# Side-chain swaps in a minibinder against an isochorismatase family protein

The target was an isochorismatase family protein from Oscillospiraceae, possibly a single domain of it.

Target sequence: MDKVLFVVDMQEMYVGRGRDKTTYSYDADALIDAINKRISAYKAEEVFYIVSYKKGLLGGGMPKEGTPAASFPAKLKVVSKNIYSKSKPDAFSNVALEDFMRARNVKEIEFVGVDGGISVINTAIGAIECGMKVVFNEECIGTVFKDKANKCREKLKKNKVTYIHS

Starting binder sequence: MYTLEELQAMSDAEKKALMRDALERLGIDPERYFDGEDPSLFVALAEIDDDVGNYDDEQKLLFVLQYVASQEQ

Modelled complex:
Amino acid sequence: MDKVLFVVDMQEMYVGRGRDKTTYSYDADALIDAINKRISAYKAEEVFYIVSYKKGLLGGGMPKEGTPAASFPAKLKVVSKNIYSKSKPDAFSNVALEDFMRARNVKEIEFVGVDGGISVINTAIGAIECGMKVVFNEECIGTVFKDKANKCREKLKKNKVTYIHS
Amino acid sequence: MYTLEELQAMSDAEKKALMRDALERLGIDPERYFDGEDPSLFVALAEIDDDVGNYDDEQKLLFVLQYVASQEQ
Repeated sequence: MDKVLFVVDMQEMYVGRGRDKTTYSYDADALIDAINKRISAYKAEEVFYIVSYKKGLLGGGMPKEGTPAASFPAKLKVVSKNIYSKSKPDAFSNVALEDFMRARNVKEIEFVGVDGGISVINTAIGAIECGMKVVFNEECIGTVFKDKANKCREKLKKNKVTYIHS
Repeated sequence: MYTLEELQAMSDAEKKALMRDALERLGIDPERYFDGEDPSLFVALAEIDDDVGNYDDEQKLLFVLQYVASQEQ
């Protein structure tokens, strides 16, 4: 398994029709449509879903596991059971994810999802630290924190990073 | 102002009560915050601290209390 797709935080809180649209102002329907096209370009076993759940008593900014806010939107194609949860920005804080990528000798991750300045970029940094290359699919990434995304991207090893448009 | 060590010594109930009071002072409905329906505090904190997403409960609570104090000047 050489290249995989990470579908990051495509949960109702961030991309649902009931979301706080003042905060999550990207065109969520267009984002889901673009991501579904990318999902269809991969074998089901190569598609991984990253989900954020709040952890601890004082959580916020992430949905509670088991609630509608934490669910995938109905429009999102869910083609595999490769679902990994996190309560921090970097999905590789879940050691099971790193162990799986290593065991399958994954070399490259294409990133789609939200937020381009939080979960997406921090997980991409984690992937590079694990020795993988990363691909950012620009039309498939929603970003509220644009300045954070740009600053973090400037620090990435350029020979490890590719930007695509699909 | 509490220290991190003082917050770490508190029960979960005491910490939740402090958080609830802080949210009310900021004009945020605590139930909407705890249910994940109001991201406004997270957005505000993330704009000023790159590491806030990595904080544990006590670190986050301390940062929130400091943020409240800064808004009440």

All structures and changes in binding described here were computed predictions for each mutant, and none was measured.

## Helix 2, helix 4 and the neighbouring loops

The predicted interface after the binder swap K15H was plausibly less stable than that of the starting design. K15, in helix 2, had grazed target L58, whereas histidine made no lasting contact. Binder D12, Y33 and F42 also lost their packing against target L57, G59 and F145, respectively, although F42 gained target G60. These indirect losses may explain the decline, and the swap was dropped.

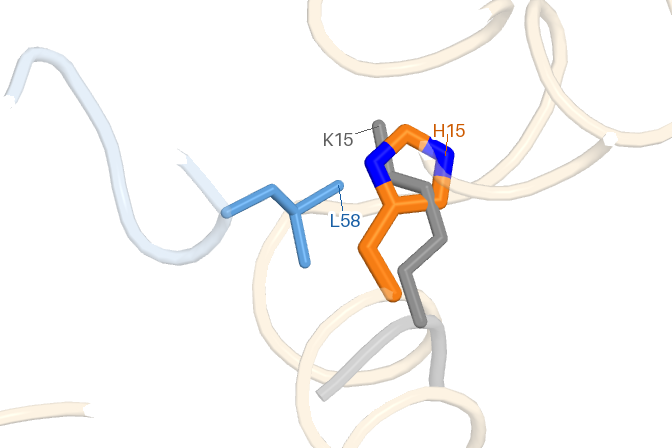
K15H beside target L58, with the old side chain gray, the new one orange and target residues blue. Each close-up shows one of several predicted models, with close polar atoms joined by dashes; the description keeps to bonds found in a majority of the models.

In terms of predicted binding, G36A/E37I/E47R made the binder superior to the starting design, and this mutant became the working design. In the loop before helix 4, G36 had only brushed target M13 and M62, while alanine rested against target M13 and P63. I37 lightly touched target D20, and R47 lay against target F145 as the glutamate had. Binder D57 gained a hydrogen bond to the backbone of target L58, and binder F42 reached target G60. A methyl group suits a methionine and proline surface, and losing an acid near target D20 may have helped, but no swap was tested alone.

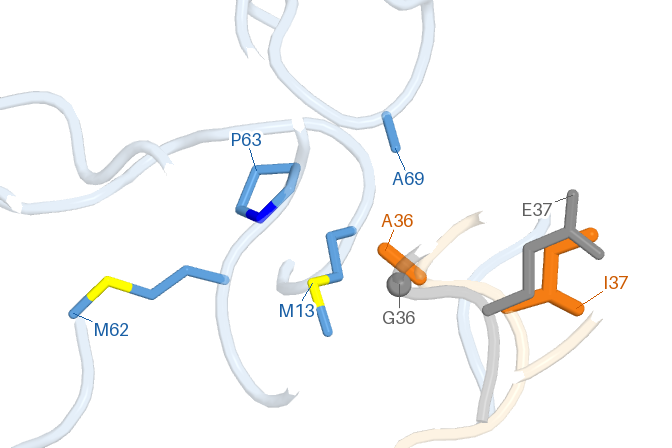
G36A and E37I with target M13, M62, P63 and A69.

The binder bearing D12T/P39E/R47L was predicted to underperform the working design by a wide margin and was discarded. P39, in helix 4, had nestled against target D20, T23 and Y24. Glutamate instead contacted target M13 and Y24 and hydrogen-bonded to the backbone of target G61. T12 kept little of the aspartate's contact with target L57, while L47 stayed on target F145. Trading a rigid ring for an acid near target D20 was a plausible cost, though inseparable here from the other swaps.

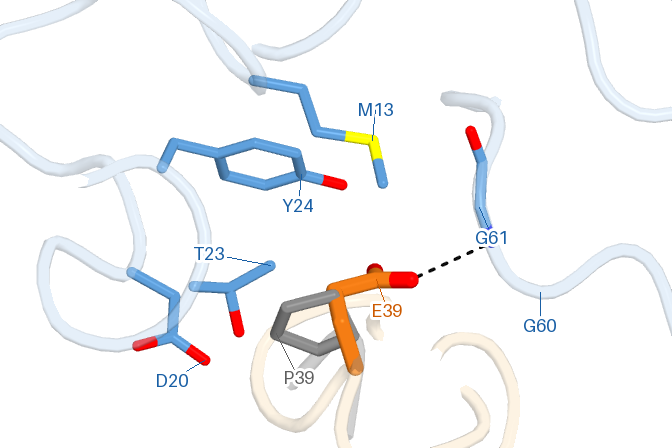
P39E with target M13, D20, T23, Y24, G60 and G61.

Computed binding for N54G was weaker than for the working design. The loop residue N54 had skimmed target K88 and P89, and glycine instead formed a backbone-to-backbone hydrogen bond with target S87. Greater loop flexibility or the missing side chain may have outweighed the new bond. N54 was retained.

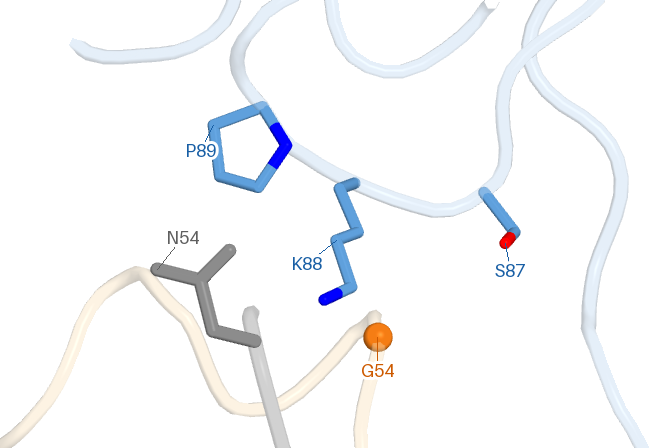
N54G with target S87, K88 and P89.

The modelled interface after A36R/I37M/D49T was plausibly far less stable, and the swaps were rejected. Beforehand, A36 had sat against target M13 and P63, with I37 and D49 just reaching target D20 and K148, respectively. The mutant could not be placed reliably on the target, so its contacts were unknown. A long, charged arginine might fit poorly where a methyl group had sufficed, but the other swaps could also have contributed.

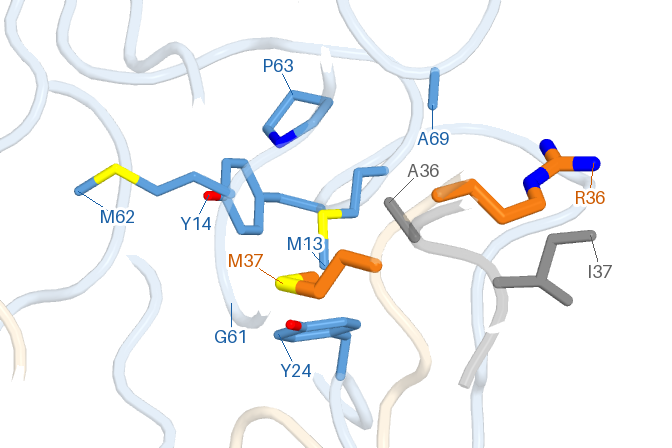
A36R and I37M laid onto the earlier design's pose, with target residues including M13, Y24, M62 and P63.

For predicted binding, F42H left the binder on par with the working design and was not adopted. Histidine lay against target G60 and G61 just as phenylalanine had, suggesting that this exposed stretch of backbone accepted a polar ring as readily as a nonpolar one.

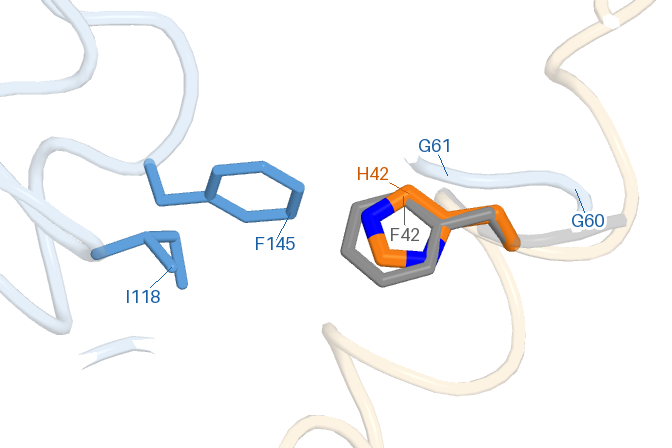
F42H with target G60, G61, I118 and F145.

The mutant carrying A36G/A44I/N54D underperformed the working design in the prediction and was set aside. Restoring glycine at position 36 exchanged the packing against target M13 and P63 for faint contact with target M13 and M62. Neither residue at position 44 engaged the target consistently, and D54 skimmed target K88 and P89 like the asparagine. The result was consistent with a useful methyl group at position 36, without isolating it.

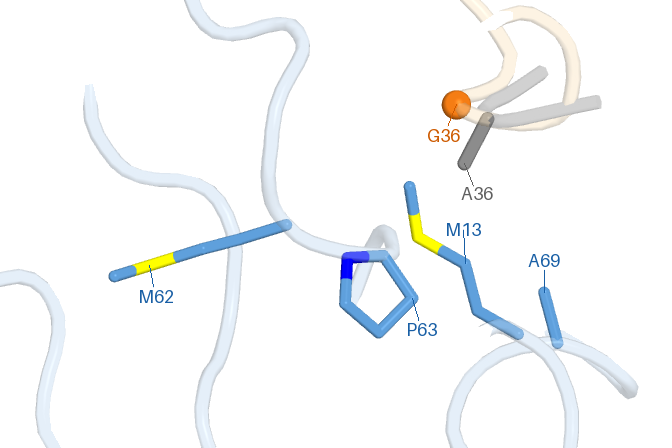
A36G with target M13, M62, P63 and A69.

## Helix 5

The calculation for D57P gave much weaker binding, with no dependable placement of the binder. D57 had fitted against target G56, L57 and L58 and hydrogen-bonded to the backbone of both leucines. A proline side chain cannot make such bonds and can distort a helix, and either effect could have caused the loss. D57 stayed.

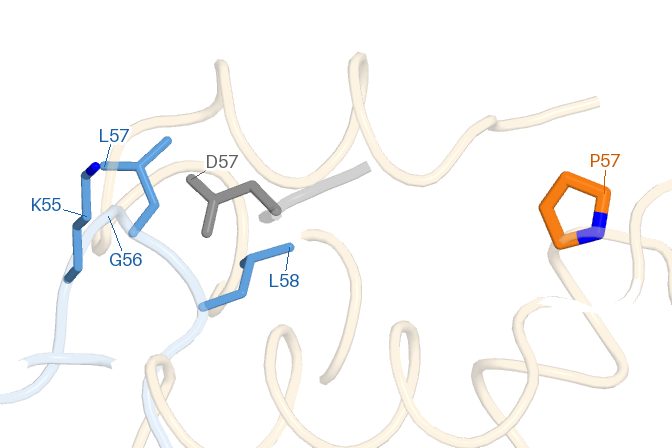
D57P laid onto the earlier design's pose, with target K55, G56, L57 and L58.

After F63L, the predicted interface was plausibly more stable, and the swap joined the working design. Neither phenylalanine nor leucine at this position made persistent contact with the target, so the contacts did not explain the gain. An effect on the packing of the binder's own helices was one possibility.

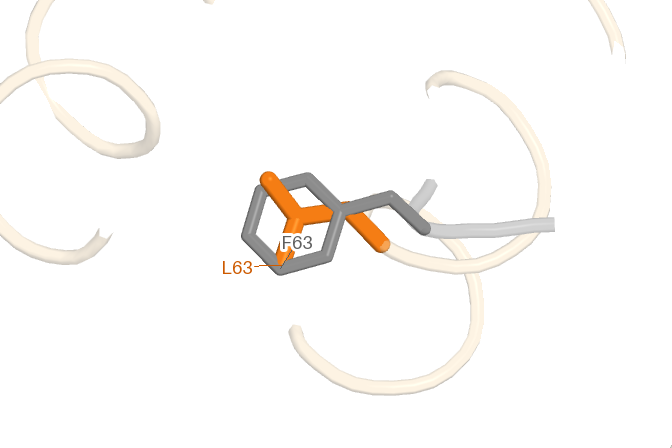
F63L, with no target residue near enough to be drawn.

## Helices 2 to 4 and the adjoining loops

In terms of modelled binding, F34W/A36V/V43Q made the binder far inferior to the working design, and it was not kept. W34 pressed against target L58, which phenylalanine had only grazed, and Q43 remained on target F145. The binder shifted, however, and position 36 moved from target M13 to target D20, T23 and Y24, while binder P39 lost its hold on that aspartate and tyrosine. A new salt bridge from binder R32 to target D20 and contact between binder F42 and target I118 did not compensate. The added bulk may collectively have displaced the binder.

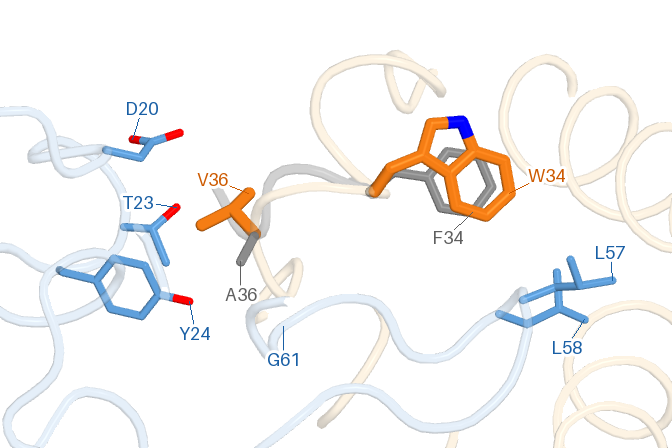
F34W and A36V with target D20, T23, Y24, L57, L58 and G61, the old binder laid onto the new pose.

The binder bearing K16V/A46L/D50L fell far short of the working design in the prediction and was discarded. K16 had leaned on target L57, A46 had contacted target F145 while its backbone hydrogen-bonded to target K148, and D50 had formed a salt bridge with that same lysine. No trustworthy arrangement emerged for the mutant. Leucine at position 50 could not preserve the charge pair, and at position 46 it may have crowded target F145, but the individual costs were unresolved.

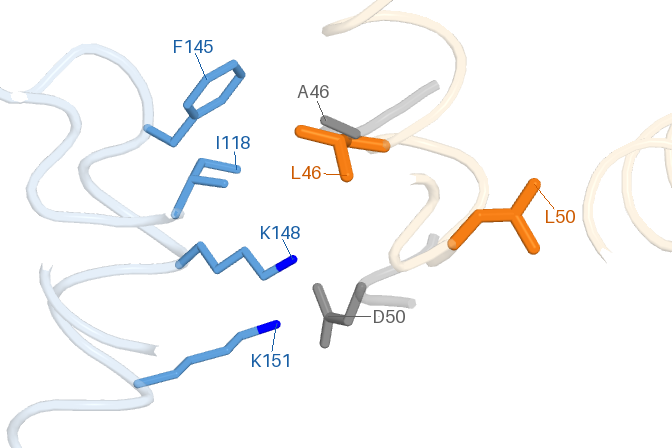
A46L and D50L with target I118, F145, K148 and K151.

For P39D, computed binding was weaker, so proline was retained. Aspartate gave up the proline's packing against target D20, T23 and Y24, and instead contacted target M13 and hydrogen-bonded to target Y24 and the backbone of target G61. This single swap echoed the earlier mutant containing P39E. The new hydrogen bonds apparently did not repay the loss of the ring's fit, or the placing of an acid near target D20.

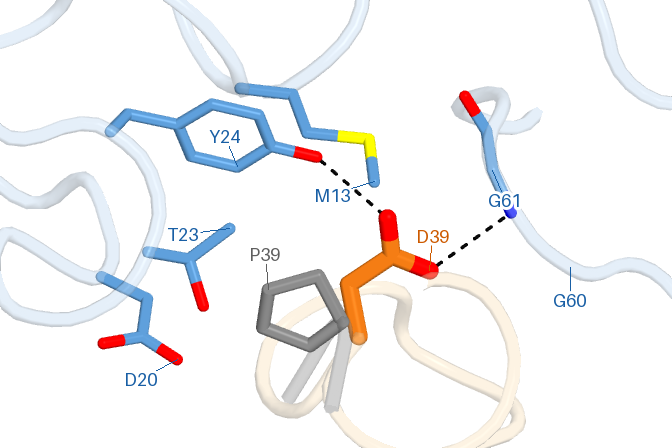
P39D with target M13, D20, T23, Y24, G60 and G61.

When F42H was tried again, now alongside L63, the modelled interface was plausibly as stable as before. Histidine kept the contacts with target G60 and G61 and added a hydrogen bond to the G60 backbone, but lost target F145. Binder K15 replaced K16 against target L57, and binder L61 came away from target L58. Gains and losses seemed to balance, and the swap was not adopted.

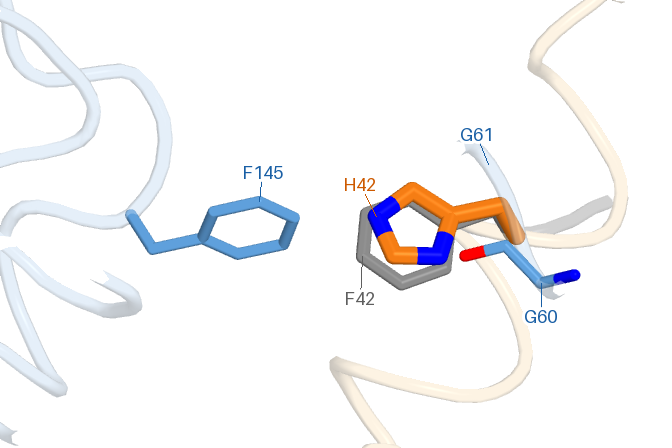
F42H with target G60, G61 and F145.

As to predicted binding, F42G put the binder level with the working design. Glycine abandoned the ring's contacts with target G60, G61 and F145, while binder Y33 picked up target G60. Either the ring contributed little or the tyrosine compensated for it. F42 remained in the working design.

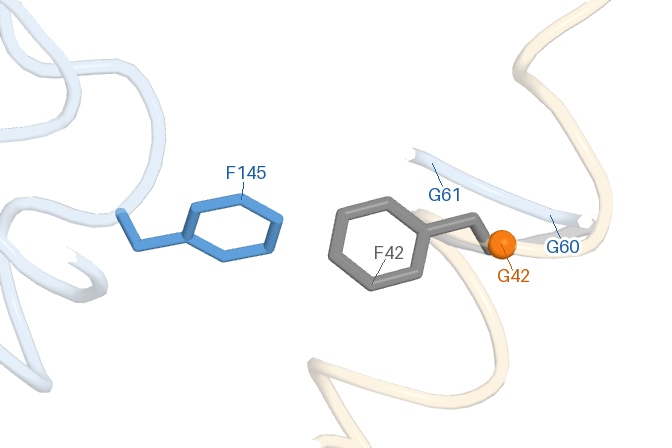
F42G with target G60, G61 and F145.

The mutant carrying I37Y/F42Y/R47Q was predicted to perform far below the working design and was rejected. Y37 still only brushed target D20, Q47 stayed on target F145, and Y42 kept target G60 and G61 but not F145. The backbone of target G59 lost a hydrogen bond from binder K60 and gained one from binder Y33, which also reached target G60. These modest rearrangements did not account for so large a decline.

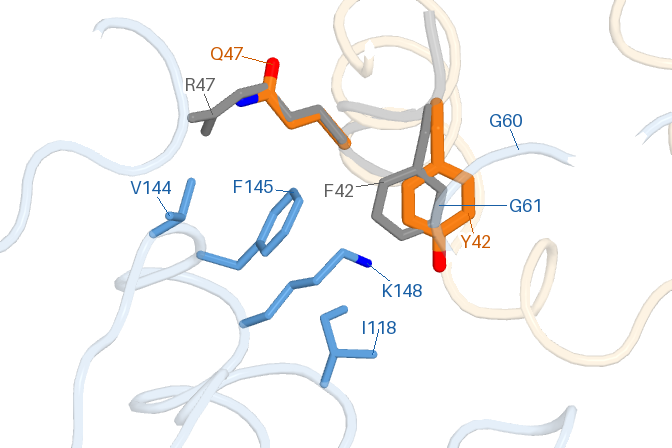
F42Y and R47Q with target G60, G61, I118, V144, F145 and K148.

## Helix 5 and the target's glycine-rich loop

Computed binding for K60Y was tighter, and the swap entered the working design. Lysine had hydrogen-bonded to the backbone of target G59, whereas tyrosine lay against target L58 and G59. Binder Y33 also gained packing against target G60 and a hydrogen bond to its backbone. A broad aromatic ring probably covered the leucine and the flat glycine surface better than a flexible, charged chain.

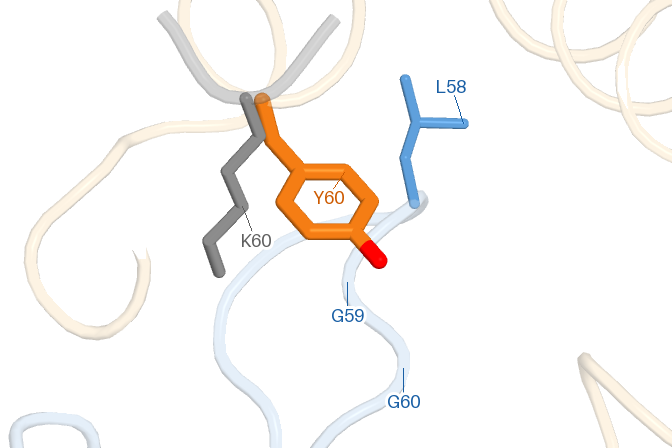
K60Y with target L58, G59 and G60.

The predicted interface after L61M was plausibly as stable as that of the working design, and leucine was kept. Both side chains rested against target L58, suggesting that either nonpolar shape could serve.

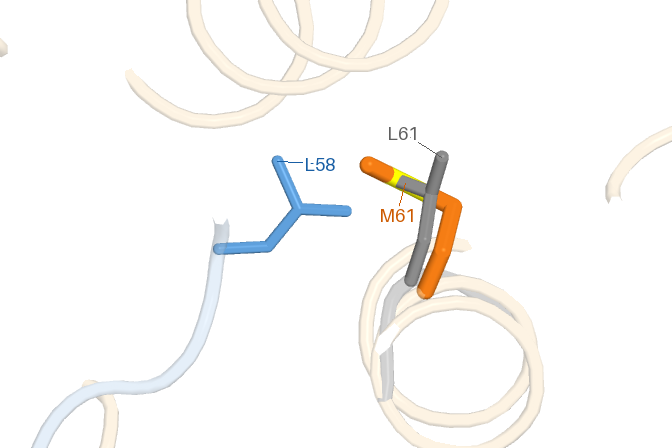
L61M with target L58.

## The resulting interface

The best design carried G36A/E37I/E47R/K60Y/F63L. It was predicted to bind far better than the starting design, and its interface was modelled with confidence.

Final binder sequence: MYTLEELQAMSDAEKKALMRDALERLGIDPERYFDAIDPSLFVALARIDDDVGNYDDEQYLLLVLQYVASQEQ

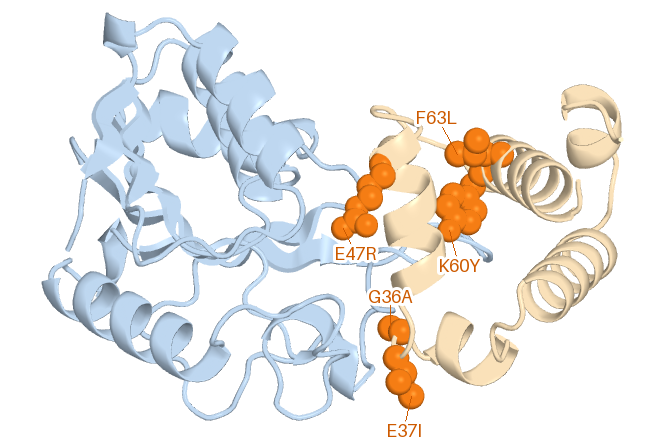
The whole final complex, with the target pale blue, the binder pale orange and side chains that differ from the start as orange spheres.

The predictions favored a binder that enclosed the target loop from G56 to G61, covering its leucines and hydrogen-bonding to its backbone. Binder D12 and K16 flanked target L57, while binder M19, Y60 and L61 gathered around target L58, and binder Y33 and D57 supplied the hydrogen bonds. Tyrosine was preferred to lysine at position 60, and either leucine or methionine served at 61. Position 42 accepted histidine or even glycine. Away from the contacts, leucine was preferred to phenylalanine at 63.

Beyond that loop, the favored designs placed proline at binder position 39 against target D20, T23 and Y24, and a small alanine at 36 against target M13 and P63. Binder V43, A46 and R47 covered target F145, and an acid at binder position 50 paired with target K148 and K151. Support for positions 36, 43, 46, 47 and 50 came only from contacts and combined swaps.

The single swaps that the predictions disfavored were histidine at binder position 15, aspartate at 39, glycine at 54 and especially proline at 57. Less certainly, they also argued against residues larger than alanine at 36 or 46 and against removing the acid at 50.